# Antibody substitutions at the YbaQ interface

The target is YbaQ, a putative bacterial helix-turn-helix transcriptional regulator. The site spans helices and adjoining loops, mixing hydrophobic side chains with charged ones.

Target sequence: MTQRLPNIHPGDILLEDFIEPMGLTKNGLATAIGVPATRIGEIARGARSITADTDLRLSRFFGTSEGYWLRLQNAYDLEQAKRGQRYDGIRPYAA

Starting antibody Fv: VH: QVQLVQSGAEVKKPGASVKVSCKGSGYTSLAFFLHWVRQAPGQRLEWIGEILHIQNAAKYNQKFKGRVTLTVDISASTAYMELSSLRSEDTAVYYCAREEHLPGSLVLLIWGQGTLVTVSS VL: DVVMTQSPLSLPVTPGEPASISCRSSQSLLLSNGNNNLNWYLQKPGQSPQLLIYGASNRFSGVPDRFSGSGSGTDFTLKISRVEAEDVGVYYCMQVRQTPYTFGQGTKVEIK

The predicted pose of the binder on its target:
Amino acid sequence: MTQRLPNIHPGDILLEDFIEPMGLTKNGLATAIGVPATRIGEIARGARSITADTDLRLSRFFGTSEGYWLRLQNAYDLEQAKRGQRYDGIRPYAA
Amino acid sequence: QVQLVQSGAEVKKPGASVKVSCKGSGYTSLAFFLHWVRQAPGQRLEWIGEILHIQNAAKYNQKFKGRVTLTVDISASTAYMELSSLRSEDTAVYYCAREEHLPGSLVLLIWGQGTLVTVSS
Amino acid sequence: DVVMTQSPLSLPVTPGEPASISCRSSQSLLLSNGNNNLNWYLQKPGQSPQLLIYGASNRFSGVPDRFSGSGSGTDFTLKISRVEAEDVGVYYCMQVRQTPYTFGQGTKVEIK
């Protein structure tokens, strides 16, 4: 009955909207921002979250605003949690 | 080029709801935040919230929490803002705006033409 | 919330004369990278806002060089070196440092 779109990991955006269109490689990016190549590879396949350190390095390199990648990560994490369980059994605090 | 075209003006009674649409075209990437901003007559611009276009992940100005819902129909390239329990104070022009990144900066660059919502008895 | 305060709120100007608009934030807008999350918009009569200045001091593409922005932290200024008839409208500063994003009250620039 209910169909959901895939939850889009920030690594999908990094790969499809940045790395590939700009003709970069994952290893080339990792070298350019001073991180291990495994970090970029894991992010690109959705196995690793983008941290503040990675956000700042990517934002510097690509010219995105600080926090852009963290905002994408936050959206992913919240949606992933909502797909995994319900939270509507928690009563809002009554002031 | 990227364009945002909003639905037409609305006249509503107090207590009703309104749903404003914002149709985009010319997108080269789907990974962007779309923002909603309103302006009551003679008043400053007021940020309502933002939504990540590629999914229904929204964040709201707490002033509007409980009354506003932002959604996106990705296949139609159309975002929606629904405001419920309308009051006369909600009379305003409502804008959608696309977030862009300029060197190190977040900006609202592409704006829809605005949708006037009038709430009167 | 970050409170943005503009002055003056009304600014009648003789064509060809300079104009200066002040914007003050209740909290610092300065980021670790040296940028300020403060943008300036012009809303001409009957139109949507249009970007003039981003990051406090950077002129957006196509904006005439008579517009300039300055300031850092909590105090910001937009200057128009010689006001032209097409510059009439309401000028807003906007902070994008933290949600909810907030605007100043607006400064209405009009020709005397």

All structures and outcomes here are computed rather than measured. Numbering is sequential along each chain; antibody residues are marked heavy-chain or light-chain, and the rest are YbaQ's.

In the starting model, heavy-chain Glu50 and Glu99 form salt bridges with Arg71, while heavy-chain His101 lies against Thr64, Ser65 and Tyr68. The light chain meets the target at Glu66. Each step is compared with the baseline, the best design so far.

## 1. Heavy-chain A31S+H101M

The calculation strongly disfavors A31S+H101M. In the baseline, heavy-chain Ala31 rests against Ile13, and heavy-chain His101 hydrogen-bonds to both the side chain and backbone of Ser65. Methionine cannot reproduce the histidine ring's polar interactions, which may explain the loss. However, the variant has no reliable binding geometry, and the two substitutions cannot be separated.

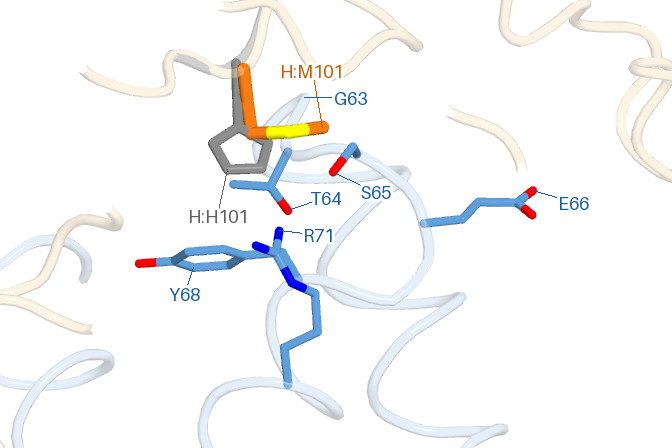
Heavy-chain H101M laid onto the earlier pose, with the old side chain gray, the new one orange and target residues, including Thr64, Ser65 and Tyr68, blue. Only one of the repeated predictions is pictured each time, with dashes for its possible hydrogen bonds; only those that persist from model to model count as bonds in the text.

## 2. Heavy-chain L30F + light-chain S32R

This pair comes out behind in the prediction. Heavy-chain Leu30 has no stable contact to lose, whereas light-chain Ser32 hydrogen-bonds to Glu66. Arginine might seem a natural partner for that glutamate, but the complex is too uncertain to show a salt bridge or to reveal which substitution is responsible.

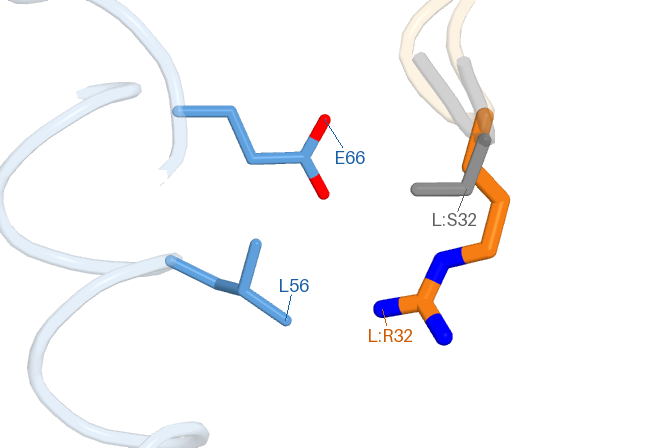
Light-chain S32R with target Leu56 and Glu66.

## 3. Heavy-chain A31W

A31W reduces predicted binding. Heavy-chain Ala31 touches Ile13 while its backbone hydrogen-bonds to Tyr68, so this part of CDR-H1 sits close to the target. A large, rigid indole may not fit there, although the variant cannot be placed confidently enough to confirm that.

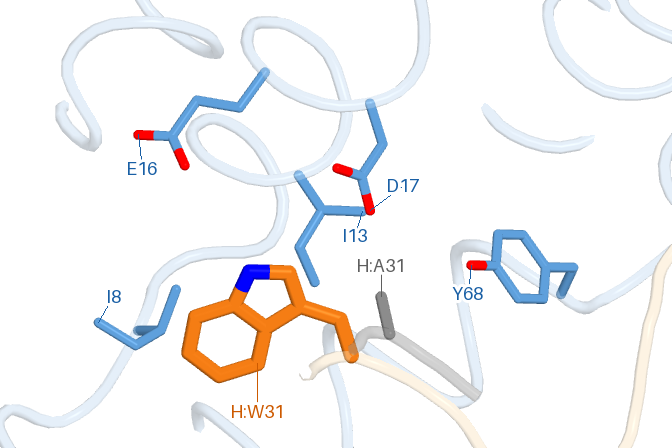
Heavy-chain A31W with target Ile13, Asp17 and Tyr68.

## 4. Light-chain N33L

N33L is superior by the score and becomes the baseline. Light-chain Asn33 makes no lasting contact, but leucine reaches Leu56, Arg60 and Glu66. The backbones of light-chain Leu33 and Ser32 also gain hydrogen bonds to Glu66. The likely benefit is that a nonpolar side chain covers Leu56 and the aliphatic stem of Arg60, helping to seat CDR-L1.

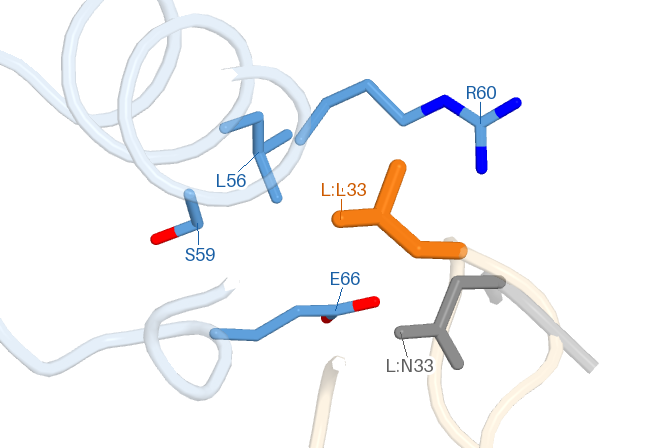
Light-chain N33L with target Leu56, Ser59, Arg60 and Glu66.

## 5. Heavy-chain L30R

Predicted binding is essentially unchanged with L30R, so the baseline stays. Where leucine has no regular partner, arginine forms salt bridges with Glu16 and Asp17. Meanwhile, heavy-chain Ser29 loses its hydrogen bond to Asp17, and heavy-chain Gln55 loses its bond to Asn7. The new charge pairing may simply offset those losses.

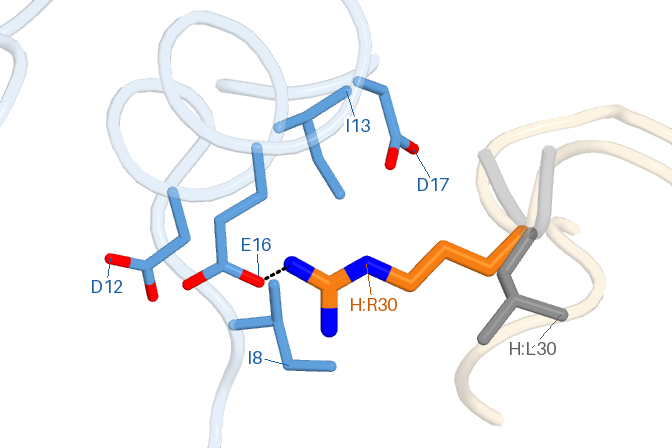
Heavy-chain L30R with target Ile13, Glu16 and Asp17.

## 6. Light-chain Y101F

Y101F comes out about level in the prediction and is not kept. Light-chain Tyr101, in CDR-L3, only grazes Arg71, and phenylalanine makes no consistent contact. The tyrosine hydroxyl therefore seems to contribute little.

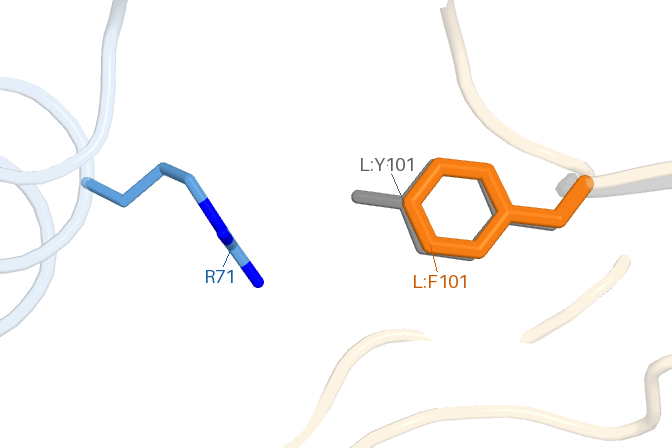
Light-chain Y101F with target Arg71.

## 7. Heavy-chain F33Y

F33Y is inferior by the score. Heavy-chain Phe33 nestles against Tyr68, Arg71 and Leu72. Tyrosine keeps the latter two but loses Tyr68, and light-chain Leu33 no longer packs against Glu66. A hydroxyl needs both room and a polar partner, and this closely packed spot may not provide them.

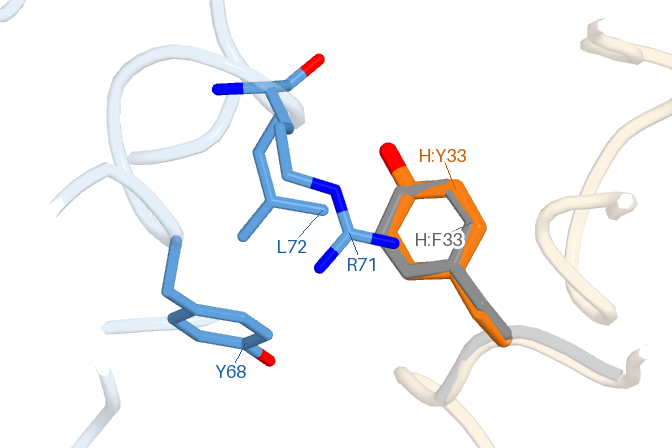
Heavy-chain F33Y with target Tyr68, Arg71 and Leu72.

## 8. Heavy-chain H53Y

The calculation favors H53Y, which is carried forward. Neither histidine nor tyrosine at this CDR-H2 position maintains contact with YbaQ, so the contacts do not explain the gain. An effect on loop shape is possible.

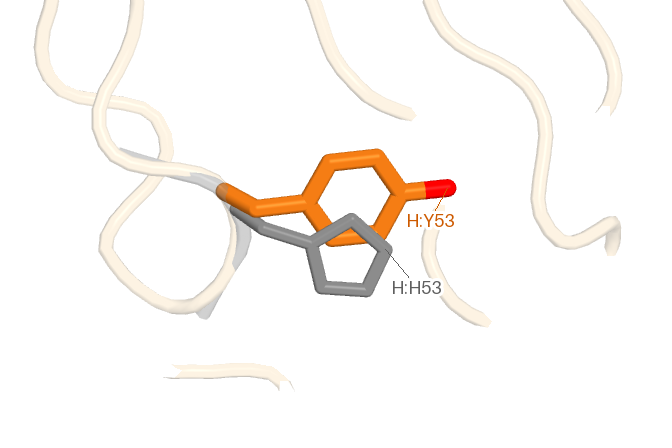
Heavy-chain H53Y, with no target residue near enough to draw.

## 9. Heavy-chain P103G

P103G improves predicted binding and joins the baseline. Both proline and glycine merely brush Gly63, so there is no new contact to credit. Glycine allows backbone angles that proline forbids, which might help CDR-H3 settle where neighboring heavy-chain Gly104 makes a backbone hydrogen bond with Gly63.

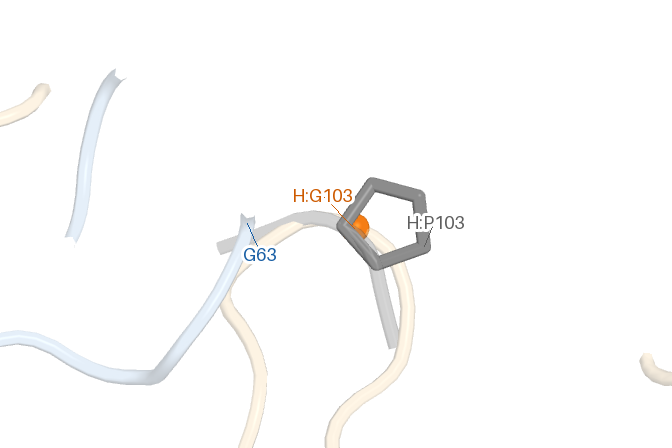
Heavy-chain P103G with target Gly63.

## 10. Heavy-chain A31I

By the score, A31I is roughly equivalent to the baseline, and alanine stays. Isoleucine leans on Ile13 just as alanine does, without gaining another partner. Taken with step 3, this suggests that there is room for a moderately larger aliphatic group, but no reward for it.

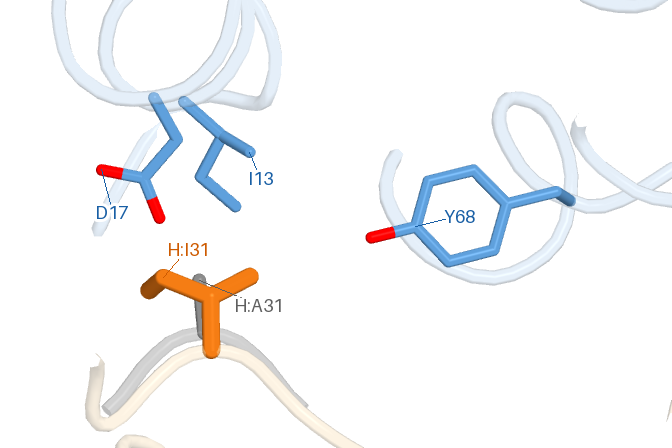
Heavy-chain A31I with target Ile13, Asp17 and Tyr68.

## 11. Heavy-chain A57W+E99W

A57W+E99W falls far behind in the prediction. The antibody adopts a different pose, in which heavy-chain Trp57 meets Arg71 and Asn74 in place of alanine's light touch on Ala75. Heavy-chain Trp99 only skims Tyr68, and the glutamate's salt bridge to Arg71 is gone. Losing that charge pair is a plausible cause, though added bulk at either position could contribute.

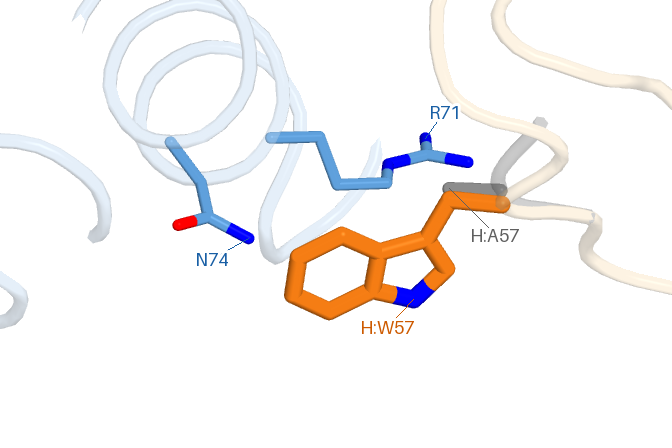
Heavy-chain A57W with target Arg71 and Asn74, the old binder laid onto the new pose.

## 12. Heavy-chain I54F

I54F leaves predicted binding about the same and is not adopted. Phenylalanine keeps the isoleucine's contact with Ile8 and extends to Ile13. However, heavy-chain Gln55 loses both its packing against Ile8 and its hydrogen bond to that residue's backbone. The larger ring appears to gain at its neighbor's expense.

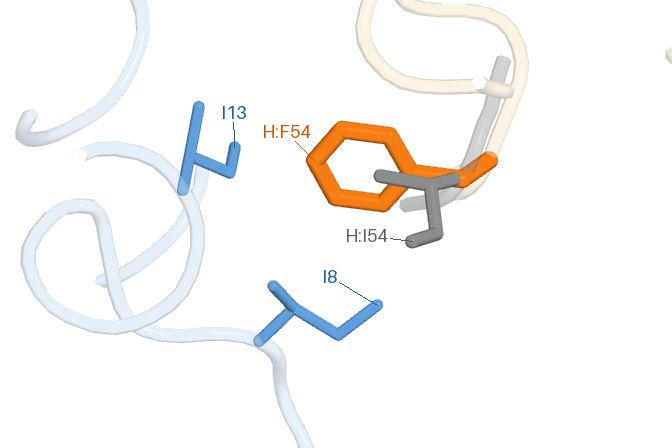
Heavy-chain I54F with target Ile8 and Ile13.

## 13. Heavy-chain H101F + light-chain Y101W

This combination is far inferior by the score. The pose changes, and heavy-chain Phe101 lies against Phe18 and Met22 instead of the histidine's partners Thr64, Ser65 and Tyr68. Light-chain Trp101 loses even the marginal contact with Arg71. As in step 1, losing the hydrogen bonds to Ser65 is a reasonable explanation, but neither step replaces the histidine alone.

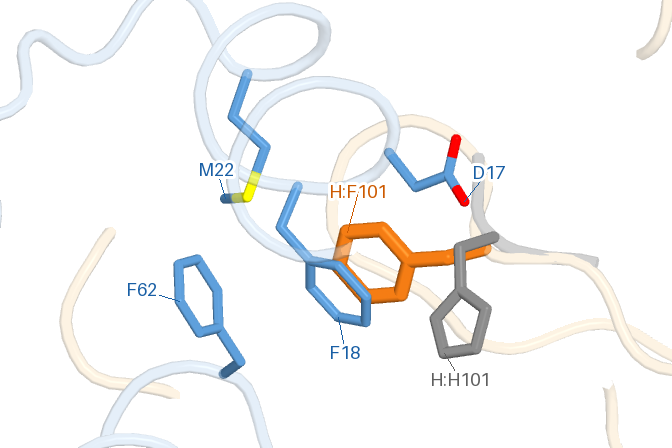
Heavy-chain H101F with target Asp17, Phe18, Met22 and Phe62, the old binder laid onto the new pose.

## 14. Light-chain S32D

S32D is neither favored nor disfavored by the calculation, so serine remains. Aspartate gives up the side-chain hydrogen bond to Glu66 and puts a negative charge beside it, yet the backbone hydrogen bond survives. That backbone interaction may matter more here than the side chain does.

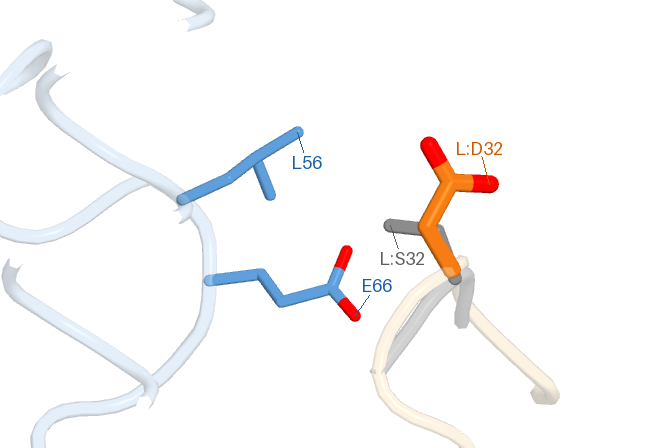
Light-chain S32D with target Leu56 and Glu66.

## 15. Heavy-chain E99Y

Predicted binding is greatly reduced by E99Y. Tyrosine packs against Tyr68, but the salt bridge to Arg71 disappears and the antibody sits differently. This substitution isolates the position in a way step 11 does not. Both results suggest that an aromatic ring cannot replace the carboxylate paired with Arg71.

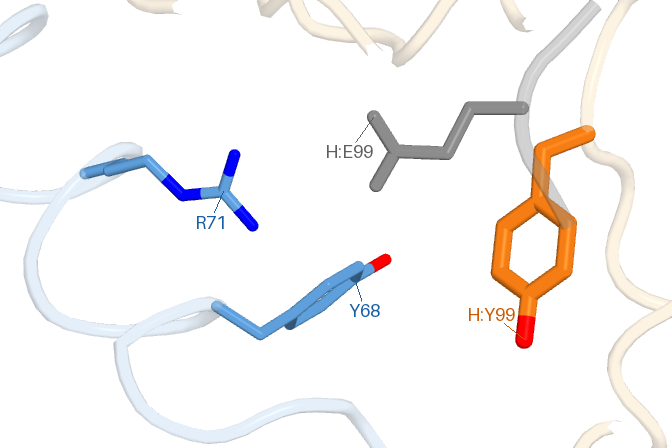
Heavy-chain E99Y with target Tyr68 and Arg71.

## 16. Heavy-chain N56G + light-chain L31D

The pair comes out ahead in the prediction, and both substitutions are kept. Heavy-chain position 56 has no persistent contact before or after. Light-chain Asp31 lies against Glu66 as leucine did, now bringing like charges together.

Elsewhere, light-chain Arg97 gains a salt bridge to Glu66, heavy-chain Ala57 packs against Ala75, and heavy-chain Gln55 leaves Ile8 and hydrogen-bonds to the Ala75 backbone. Light-chain Leu33 loses its backbone bond to Glu66. On balance these rearrangements may outweigh the repulsion, but neither substitution can be credited alone.

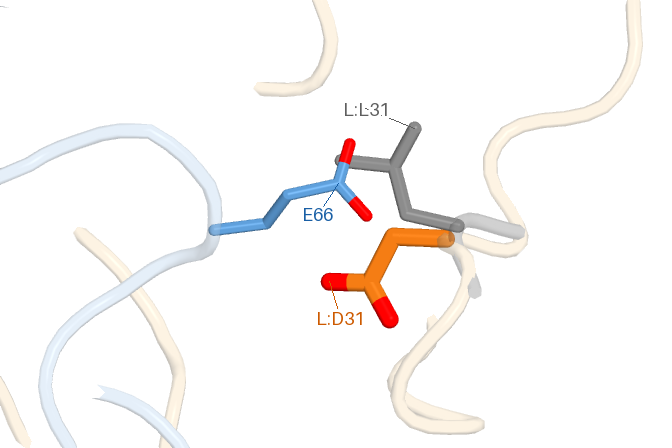
Light-chain L31D with target Glu66.

## The resulting design and what the predictions favor

The best design is the one from step 16, combining heavy-chain H53Y+N56G+P103G with light-chain L31D+N33L. It is far superior to the start by the score.

Final sequence: VH: QVQLVQSGAEVKKPGASVKVSCKGSGYTSLAFFLHWVRQAPGQRLEWIGEILYIQGAAKYNQKFKGRVTLTVDISASTAYMELSSLRSEDTAVYYCAREEHLGGSLVLLIWGQGTLVTVSS VL: DVVMTQSPLSLPVTPGEPASISCRSSQSLLDSLGNNNLNWYLQKPGQSPQLLIYGASNRFSGVPDRFSGSGSGTDFTLKISRVEAEDVGVYYCMQVRQTPYTFGQGTKVEIK

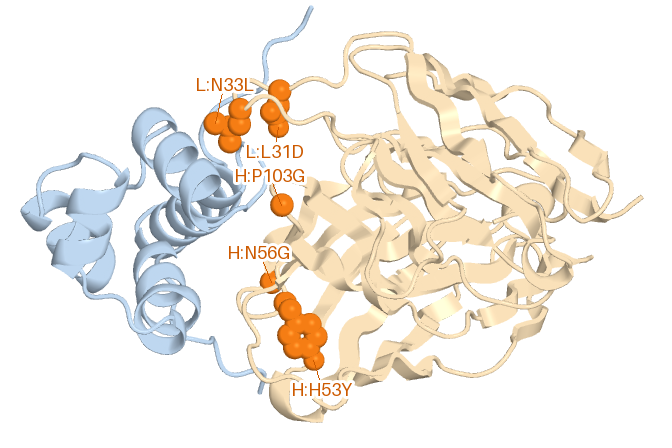
The whole final complex, with the target pale blue, the binder pale orange and side chains that differ from the start as orange spheres.

At the center of the site, the predictions favor acidic partners for Arg71, supplied by heavy-chain Glu99 and the untested Glu50, alongside heavy-chain Phe33 against Tyr68, Arg71 and Leu72. The target loop from Gly63 to Ser65 appears to suit hydrogen bonding from heavy-chain His101 and the Gly104 backbone, with glycine preferred over proline at heavy-chain position 103.

Around that center, they favor leucine at light-chain position 33 against Leu56, Ser59 and Arg60. In the best design, light-chain Ser32 and Arg97 give Glu66 polar partners. Heavy-chain position 31 accepts alanine or isoleucine, position 54 accepts isoleucine or phenylalanine, and tyrosine is preferred at position 53 for reasons the contacts leave open.

The predictions argue against aromatics at heavy-chain position 99, tyrosine at 33 and tryptophan at 31, and, less certainly, against nonpolar replacements for heavy-chain His101. Extra contacts around Ile13, Glu16 and Asp17 bring no computed advantage when existing ones are lost in exchange.